Target: bacterial acyl carrier protein, with the sequence MTREEIYERVNDVFRDVFDDDSITVTDETTAEDIEGWDSLEHVSLMMAIGTEFGIKIPLNKVNSMQNVGEMVDFIAETC

Starting nanobody, numbered sequentially along the chain: QVQLQESGGGLVQAGGSLRLSCAASGSILSDAIMGWYRQAPGKQRELVAAILSARRLNYANSVKGRFTISRDNAANTVYLQMNSLKPEDTAVYYCNVIRRDSDGKLSEYWGQGTQVTVSS

Predicted starting complex, target first:
Amino acid sequence: MTREEIYERVNDVFRDVFDDDSITVTDETTAEDIEGWDSLEHVSLMMAIGTEFGIKIPLNKVNSMQNVGEMVDFIAETC
Amino acid sequence: QVQLQESGGGLVQAGGSLRLSCAASGSILSDAIMGWYRQAPGKQRELVAAILSARRLNYANSVKGRFTISRDNAANTVYLQMNSLKPEDTAVYYCNVIRRDSDGKLSEYWGQGTQVTVSS
Repeated sequence: MTREEIYERVNDVFRDVFDDDSITVTDETTAEDIEGWDSLEHVSLMMAIGTEFGIKIPLNKVNSMQNVGEMVDFIAETC
Repeated sequence: QVQLQESGGGLVQAGGSLRLSCAASGSILSDAIMGWYRQAPGKQRELVAAILSARRLNYANSVKGRFTISRDNAANTVYLQMNSLKPEDTAVYYCNVIRRDSDGKLSEYWGQGTQVTVSS
């Protein structure tokens, strides 16, 4: 799976979770860039990502990710 | 503190249906993440279905179209309707709640589990 293909699916999940079709994320995107992305919504987002890619994201990864680039790196390494 | 009690498990033939219930004691906020996980012998616990913090429904691909999660806020209960059951669905099913406590921190709660056995 290419990084471009991963980003296509990640963007769909973000747009769905935050109910905002205008969201397009990049490696540098953080919780500060998206309104409503608090700690509880972060858990919801990670669960939705895990389901989308058919992977389990370990809690330590959920807690340590600082930007979307790290999330995409983990997906690329795991899928 | 929240305590969770699952019920509704049992033995059912393939193609049959079961409805699991998870009664919660204590306060559950409307934004809580509530869900069902399952664990078959010798396997890791896996997500089955969840109601996410924005009321979004999230299903494992293996159960989409067959299982439905719902909640009844008046009864403080979450349900899993399981239709078209397969032997592969055999597992202990656990209720899970993640919520924000009064101190603002997230807490995770689990039930004791209910056995579902699907015979061929």

All structures and effects described here came from computational prediction, not measurement, and may not reflect real binding.

## Variant 1

Leu52His + Arg56Lys scored level with the parent sequence, which was retained. In the binder's CDR2, Leu52 had rested against target Ser44 and Met47, while Arg56 had formed a salt bridge with target Asp16. Both replacements turned to target Glu41, histidine with a hydrogen bond and lysine with a salt bridge. Binder Ser53 lost its own bond to Glu41, so gains and losses may have cancelled.

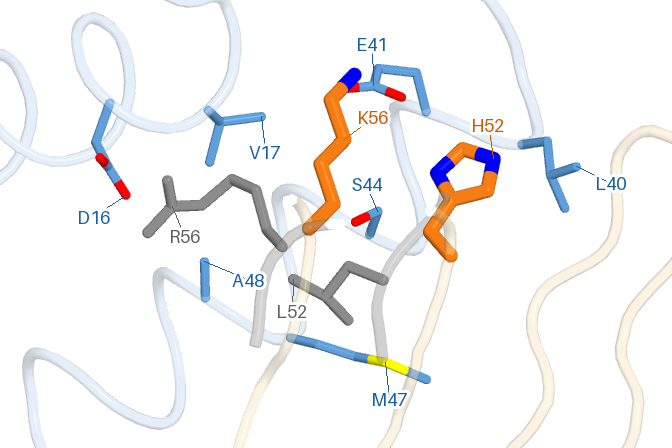
Leu52His and Arg56Lys near target Asp16, Glu41, Ser44 and Met47, with old side chains gray, new ones orange and target residues blue. Dashes in these pictures mark polar contacts in a single prediction; the description keeps to bonds found in a majority of the models.

## Variant 2

Leu52Ile + Ser53Ala + Arg56Gly scored below the parent sequence. Ile52 kept target Ser44 but no longer reached Met47. Alanine lacked the hydroxyl of Ser53, which had hydrogen-bonded to target Glu41 and Ser44, and glycine gave up the Asp16 salt bridge. CDR2 thus shed several contacts without replacing them.

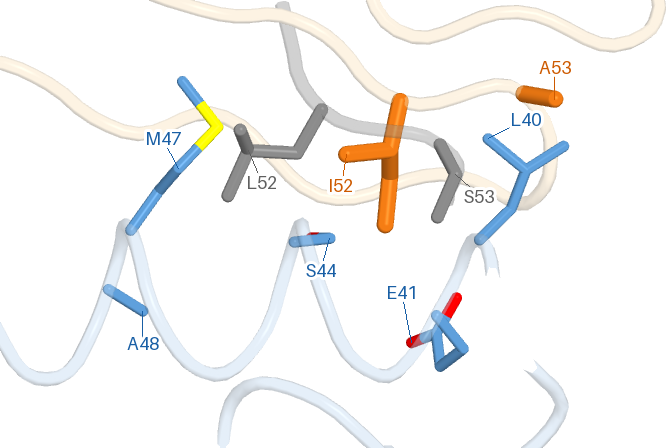
Leu52Ile and Ser53Ala beside target Leu40, Glu41, Ser44 and Met47.

## Variant 3

Asn58Leu was predicted to be advantageous and became the parent sequence. This CDR2 asparagine had hydrogen-bonded to target Thr51 and the backbone of Met47. Leucine instead lay against Met47, Ala48 and Thr51, suggesting that this largely nonpolar stretch of helix favored hydrophobic cover over hydrogen bonds.

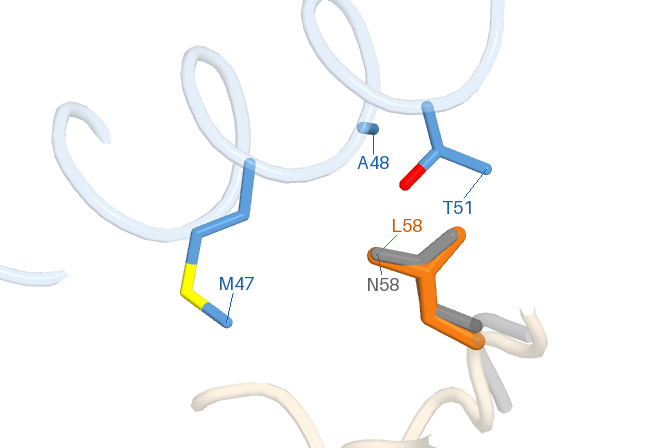
Asn58Leu against target Met47, Ala48 and Thr51.

## Variant 4

Asp31His + Arg56Phe + Ile98Glu was predicted to be severely damaging. The model could not place the binder reliably, so no new contacts could be read. Previously, CDR1 Asp31 had touched target Leu40, Arg56 had engaged Asp16 and Val17, and CDR3 Ile98 had met Val43. A carboxylate beside that nonpolar valine could have been costly, but no mutation was isolated.

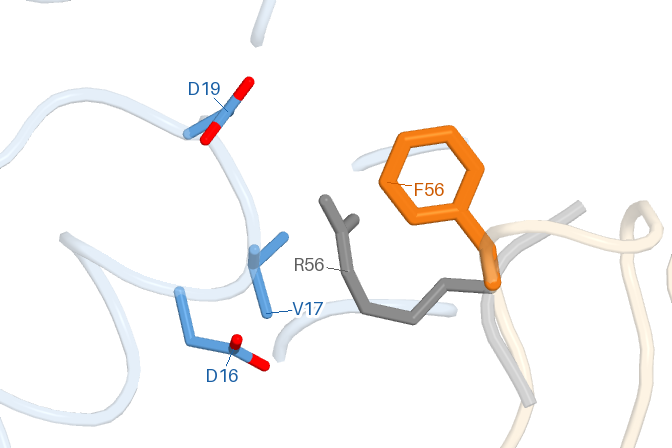
Arg56Phe near target Asp16, Val17 and Asp19, with the variant overlaid on the earlier design's pose.

## Variant 5

Ser53Pro was predicted to be tolerated, with no gain, and was not adopted. Proline preserved the contact with target Leu40 but lost serine's hydrogen bonds to Glu41 and Ser44. Those bonds were apparently dispensable, or perhaps offset by proline stiffening the loop.

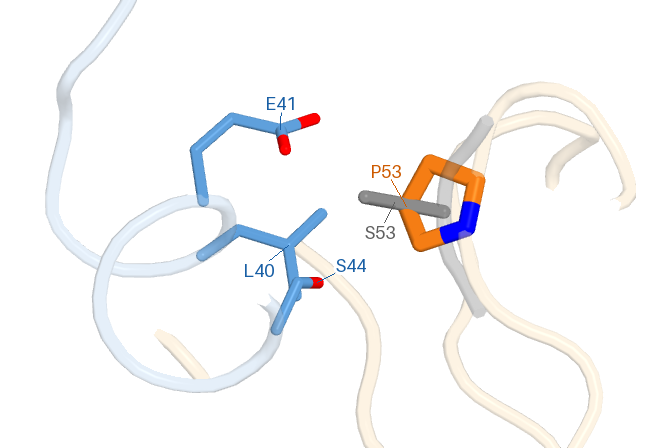
Ser53Pro near target Leu40, Glu41 and Ser44, with the old binder overlaid on the new pose.

## Variant 6

With Leu52Phe + Arg100Gln, predicted binding was much weaker. Phe52 met the same target residues as leucine, Ser44 and Met47, but neighboring binder Ser53 lost its hydrogen bonds. In CDR3, glutamine gave up arginine's salt bridge to target Asp38 and hydrogen bond to Ser39, and only grazed the surface. Either crowding in CDR2 or the lost CDR3 contacts could have been responsible.

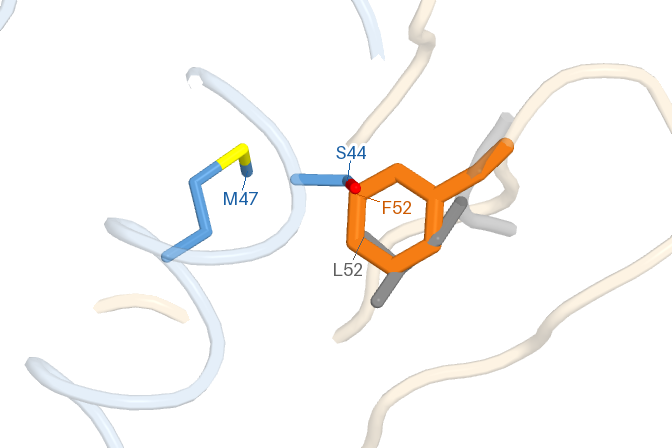
Leu52Phe against target Ser44 and Met47.

## Variant 7

Ser53Pro + Ala54Arg + Arg56Phe scored far above the parent sequence and replaced it. Ala54 had hardly reached target Glu41, whereas Arg54 formed a salt bridge with it, lay against Phe18 and hydrogen-bonded to the Val17 backbone. Pro53 met target Leu40 and Glu41, and Phe56 exchanged the Asp16 salt bridge for simple packing. Binder Ile98 and Arg100 also closed onto Leu40, though some contacts with Met47, Thr51 and Ser39 disappeared.

Proline alone had been neutral, so the relocated positive charge was a plausible source of the gain, although the three mutations may have cooperated.

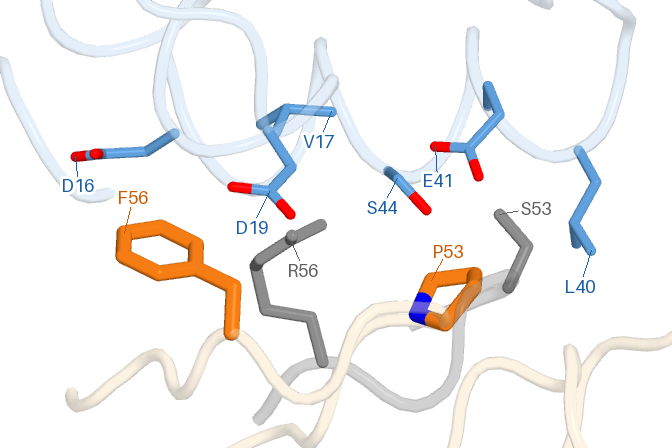
Ser53Pro and Arg56Phe near target Asp16, Val17, Leu40 and Glu41.

## Variant 8

Asp31Leu + Arg54Gly made the modelled interface deteriorate sharply. Leu31 only brushed target Leu40, as aspartate did in the parent sequence. Glycine abandoned all of Arg54's contacts with target Val17, Phe18 and Glu41, and binder Ile98 and Arg100 slipped off Leu40. Removal of the arginine seemed the likelier cause.

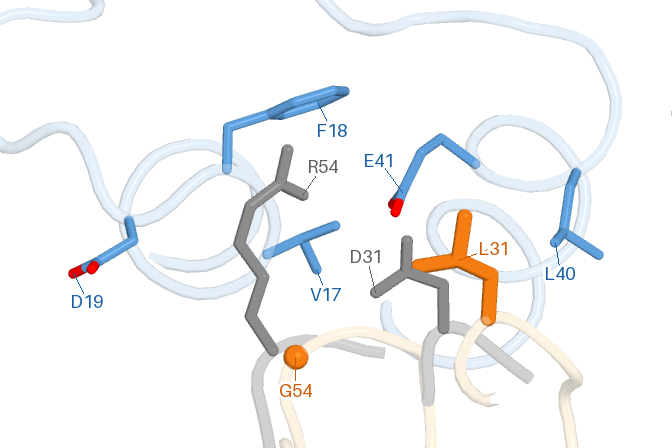
Asp31Leu and Arg54Gly near target Val17, Phe18, Leu40 and Glu41.

## Variant 9

Leu52Gln + Arg54Ser + Leu106Phe was computed to be highly unfavorable. The binder shifted, and CDR3 Phe106 extended beyond leucine's target partners, Ser39 and Leu40, to Val43, Leu59 and Asn63. Gln52 hydrogen-bonded to target Ser44 instead of packing against it, while Ser54 made no lasting contact. The broader aromatic footprint apparently could not compensate for the other changes, including the lost Glu41 salt bridge.

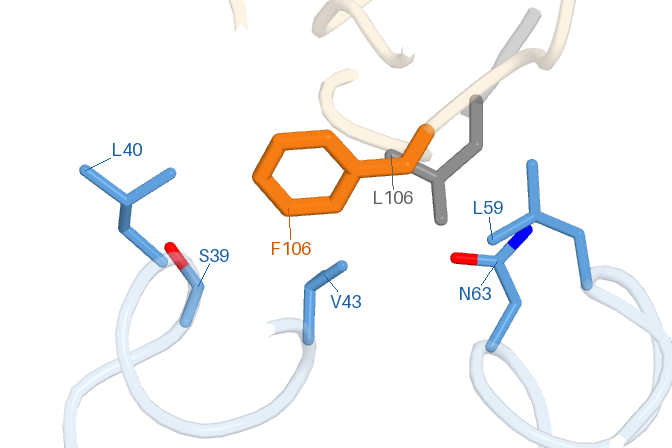
Leu106Phe among target Ser39, Leu40, Val43, Leu59 and Asn63, with the old binder overlaid on the new pose.

## Variant 10

Ala50Asp + Pro53Lys + Arg100Met scored far below the parent sequence. No dependable binding arrangement emerged. The mutations put a charge at CDR2 position 50, close to hydrophobic target Met47, removed the proline against Leu40 and Glu41, and eliminated the arginine paired with Asp38. Their effects could not be separated.

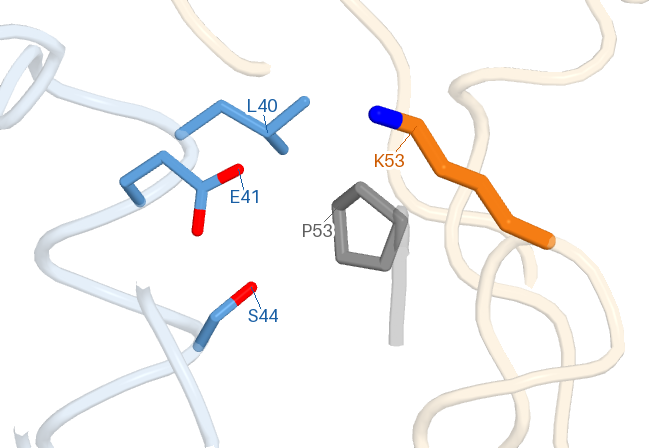
Pro53Lys near target Leu40, Glu41 and Ser44, with the variant overlaid on the earlier design's pose.

## Variant 11

Pro53Arg weakened predicted binding. Arginine kept proline's contacts with target Leu40 and Glu41 and added salt bridges to Asp38 and Glu41, but binder Ile98 and Arg100 left Leu40. Extra charge pairing may have been worth less than the compact proline and the surrounding nonpolar fit.

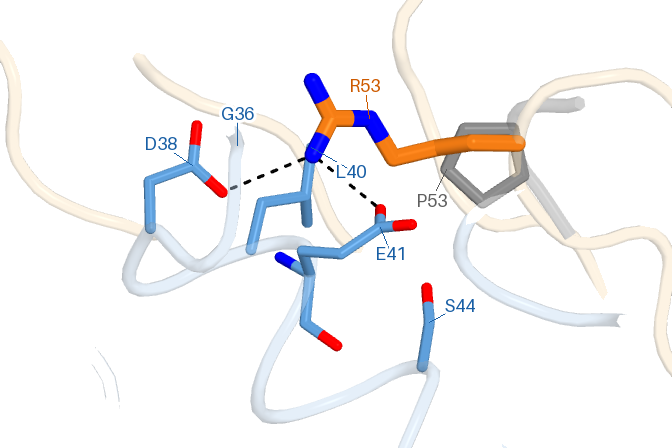
Pro53Arg near target Asp38, Leu40 and Glu41.

## Variant 12

Leu52Ile + Tyr59Ala + Gly104Leu was predicted to be very damaging. Direct contacts explained little: position 52 still met target Ser44, while positions 59 and 104 remained marginal to Thr51 and Ser39. Elsewhere, binder Pro53 lost target Leu40, Arg54 lost Phe18, and framework Gln44 lost its hydrogen bond to target Lys56, hinting at altered loop shape or seating.

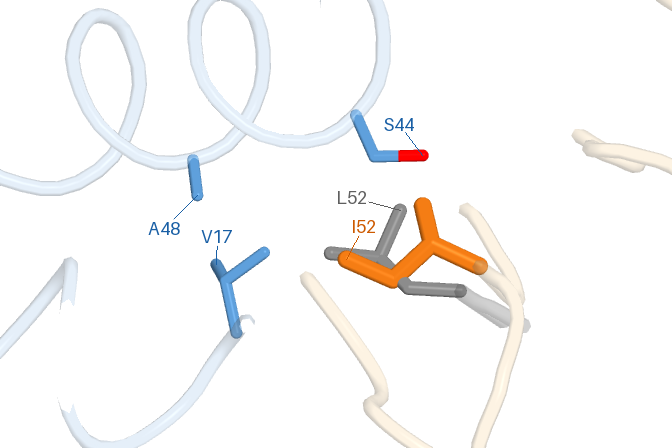
Leu52Ile near target Val17, Ser44 and Ala48.

## Variant 13

The modelled interface deteriorated greatly with Pro53Asp alone. Aspartate held neither of proline's target partners, Leu40 and Glu41, and neighboring binder Arg54 lost Val17 and Phe18. Repulsion from acidic Glu41 probably contributed, which would fit the milder penalty for arginine here.

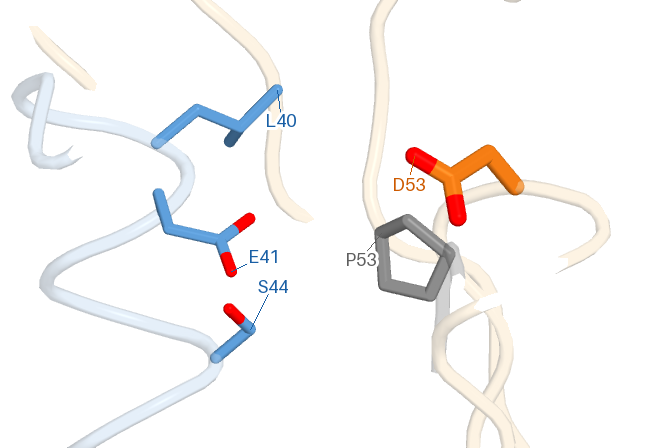
Pro53Asp beside target Leu40, Glu41 and Ser44.

## Variant 14

Pro53Tyr + Arg54Val was computed to be strongly unfavorable. Tyrosine touched target Glu41 but not Leu40, and valine, short and uncharged, replaced none of arginine's contacts. Binder Ile98 and Arg100 again withdrew from Leu40, so both the charge pairing and the nonpolar cover were diminished.

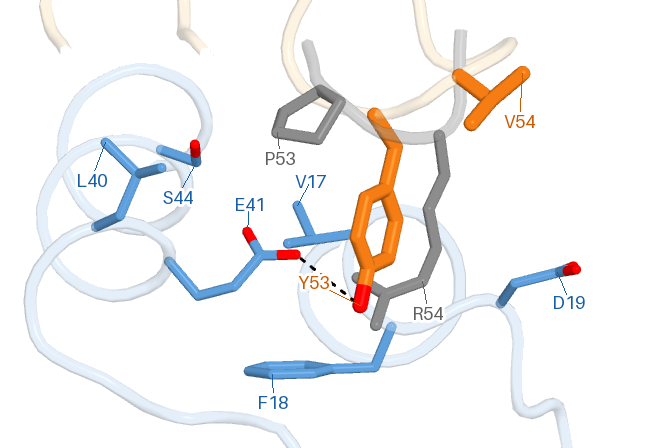
Pro53Tyr and Arg54Val near target Val17, Phe18, Leu40 and Glu41.

## Variant 15

Ala50Val scored about the same as the parent sequence and was not carried forward. Like alanine, valine only skimmed target Met47, so its added bulk supplied no useful packing. Binder Leu47 lost target Met47 and Arg54 lost its bond to the Val17 backbone, without evident cost.

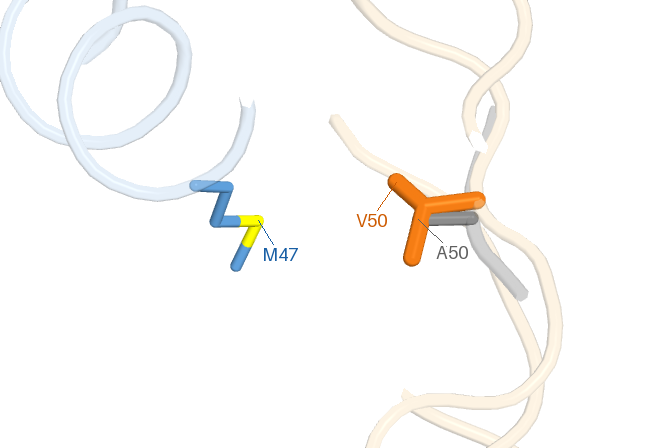
Ala50Val beside target Met47.

## Variant 16

Predicted binding was stronger with Asp31His + Arg100Leu, which became the parent sequence. His31 settled against target Leu40, which aspartate had only grazed. Leu100 gave up the Asp38 salt bridge but packed against both Asp38 and Leu40. Binder Arg54 also traded its Val17 hydrogen bond for contact with target Asp19. Better enclosure of Leu40 may have outweighed the lost charge pair, though neither mutation was tested alone.

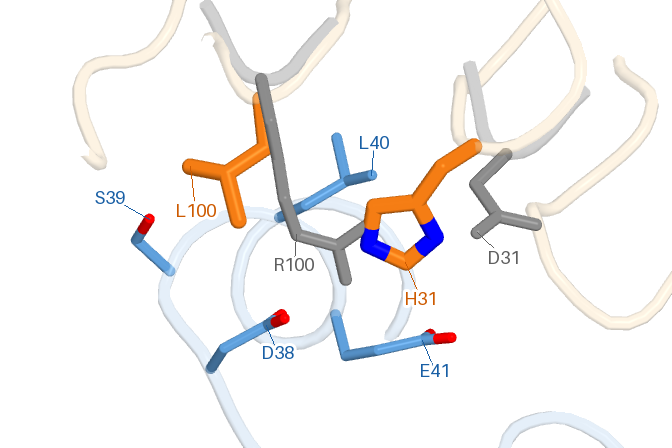
Asp31His and Arg100Leu around target Asp38, Ser39, Leu40 and Glu41.

## Variant 17

Pro53Lys + Arg54Trp scored well below the parent sequence, a large loss. Lys53 touched target Glu41 without forming a salt bridge and, unlike proline, missed Leu40. Trp54 found no stable partner in place of target Phe18, Asp19 and Glu41, suggesting that bulk could not substitute for arginine's flexible, charged side chain.

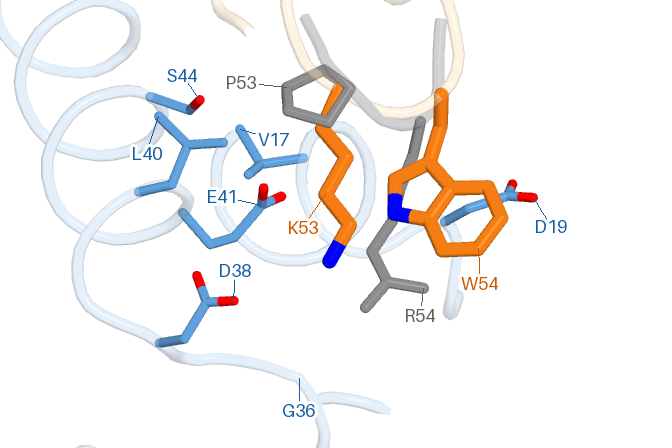
Pro53Lys and Arg54Trp near target Asp19, Leu40 and Glu41.

## Variant 18

His31Asn + Phe56Arg made predicted binding far weaker. Arg56 restored the salt bridge to target Asp16, which phenylalanine had merely leaned against. However, Asn31 scarcely reached target Leu40, binder Ile98 lost it too, and Arg54 left Asp19. Reduced cover of Leu40 or the proximity of two arginines could have outweighed the recovered bridge.

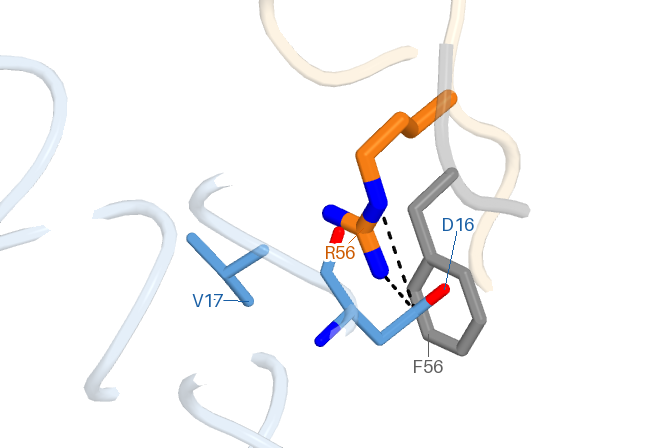
Phe56Arg beside target Asp16 and Val17.

## What the predictions favored

Variant 16 was the best design overall. It carried Asp31His + Ser53Pro + Ala54Arg + Arg56Phe + Asn58Leu + Arg100Leu and scored far above the starting nanobody, with a confidently modelled interface.

Final sequence: QVQLQESGGGLVQAGGSLRLSCAASGSILSHAIMGWYRQAPGKQRELVAAILPRRFLLYANSVKGRFTISRDNAANTVYLQMNSLKPEDTAVYYCNVIRLDSDGKLSEYWGQGTQVTVSS

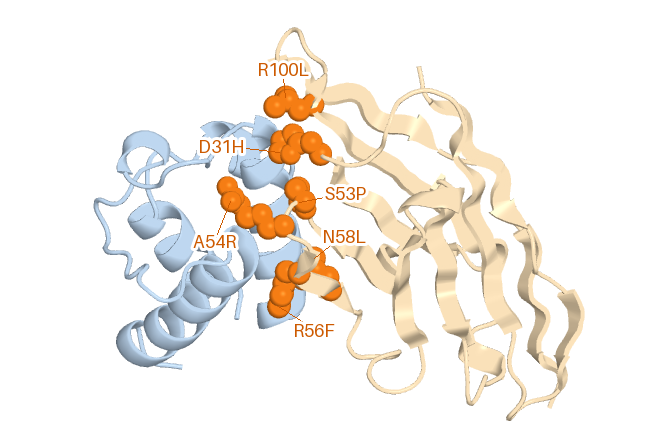
The final complex, with the target pale blue, the binder pale orange and side chains that differ from the start shown as orange spheres.

The predictions favored mostly nonpolar cover of the target helix running from Leu40 to Thr51. Binder His31, Ile33, Pro53, Ile98, Leu100 and Leu106 surrounded target Leu40, while binder Ile33, Leu47 and Leu58 covered target Met47, and Leu52 rested on target Ser44. Leucine in place of asparagine at position 58 was the only gain isolated to one mutation.

Beside this patch, the model preferred arginine at binder position 54, pairing with target Glu41 and reaching Phe18 and Asp19. Every variant that replaced it fell sharply, although each carried other mutations. Position 53 suited a compact, uncharged residue such as proline, and the best design had phenylalanine at position 56 beside target Asp16.

The predictions argued against a negative charge next to target Glu41, long or bulky residues at binder position 53, and adding salt bridges at the expense of packing around target Leu40.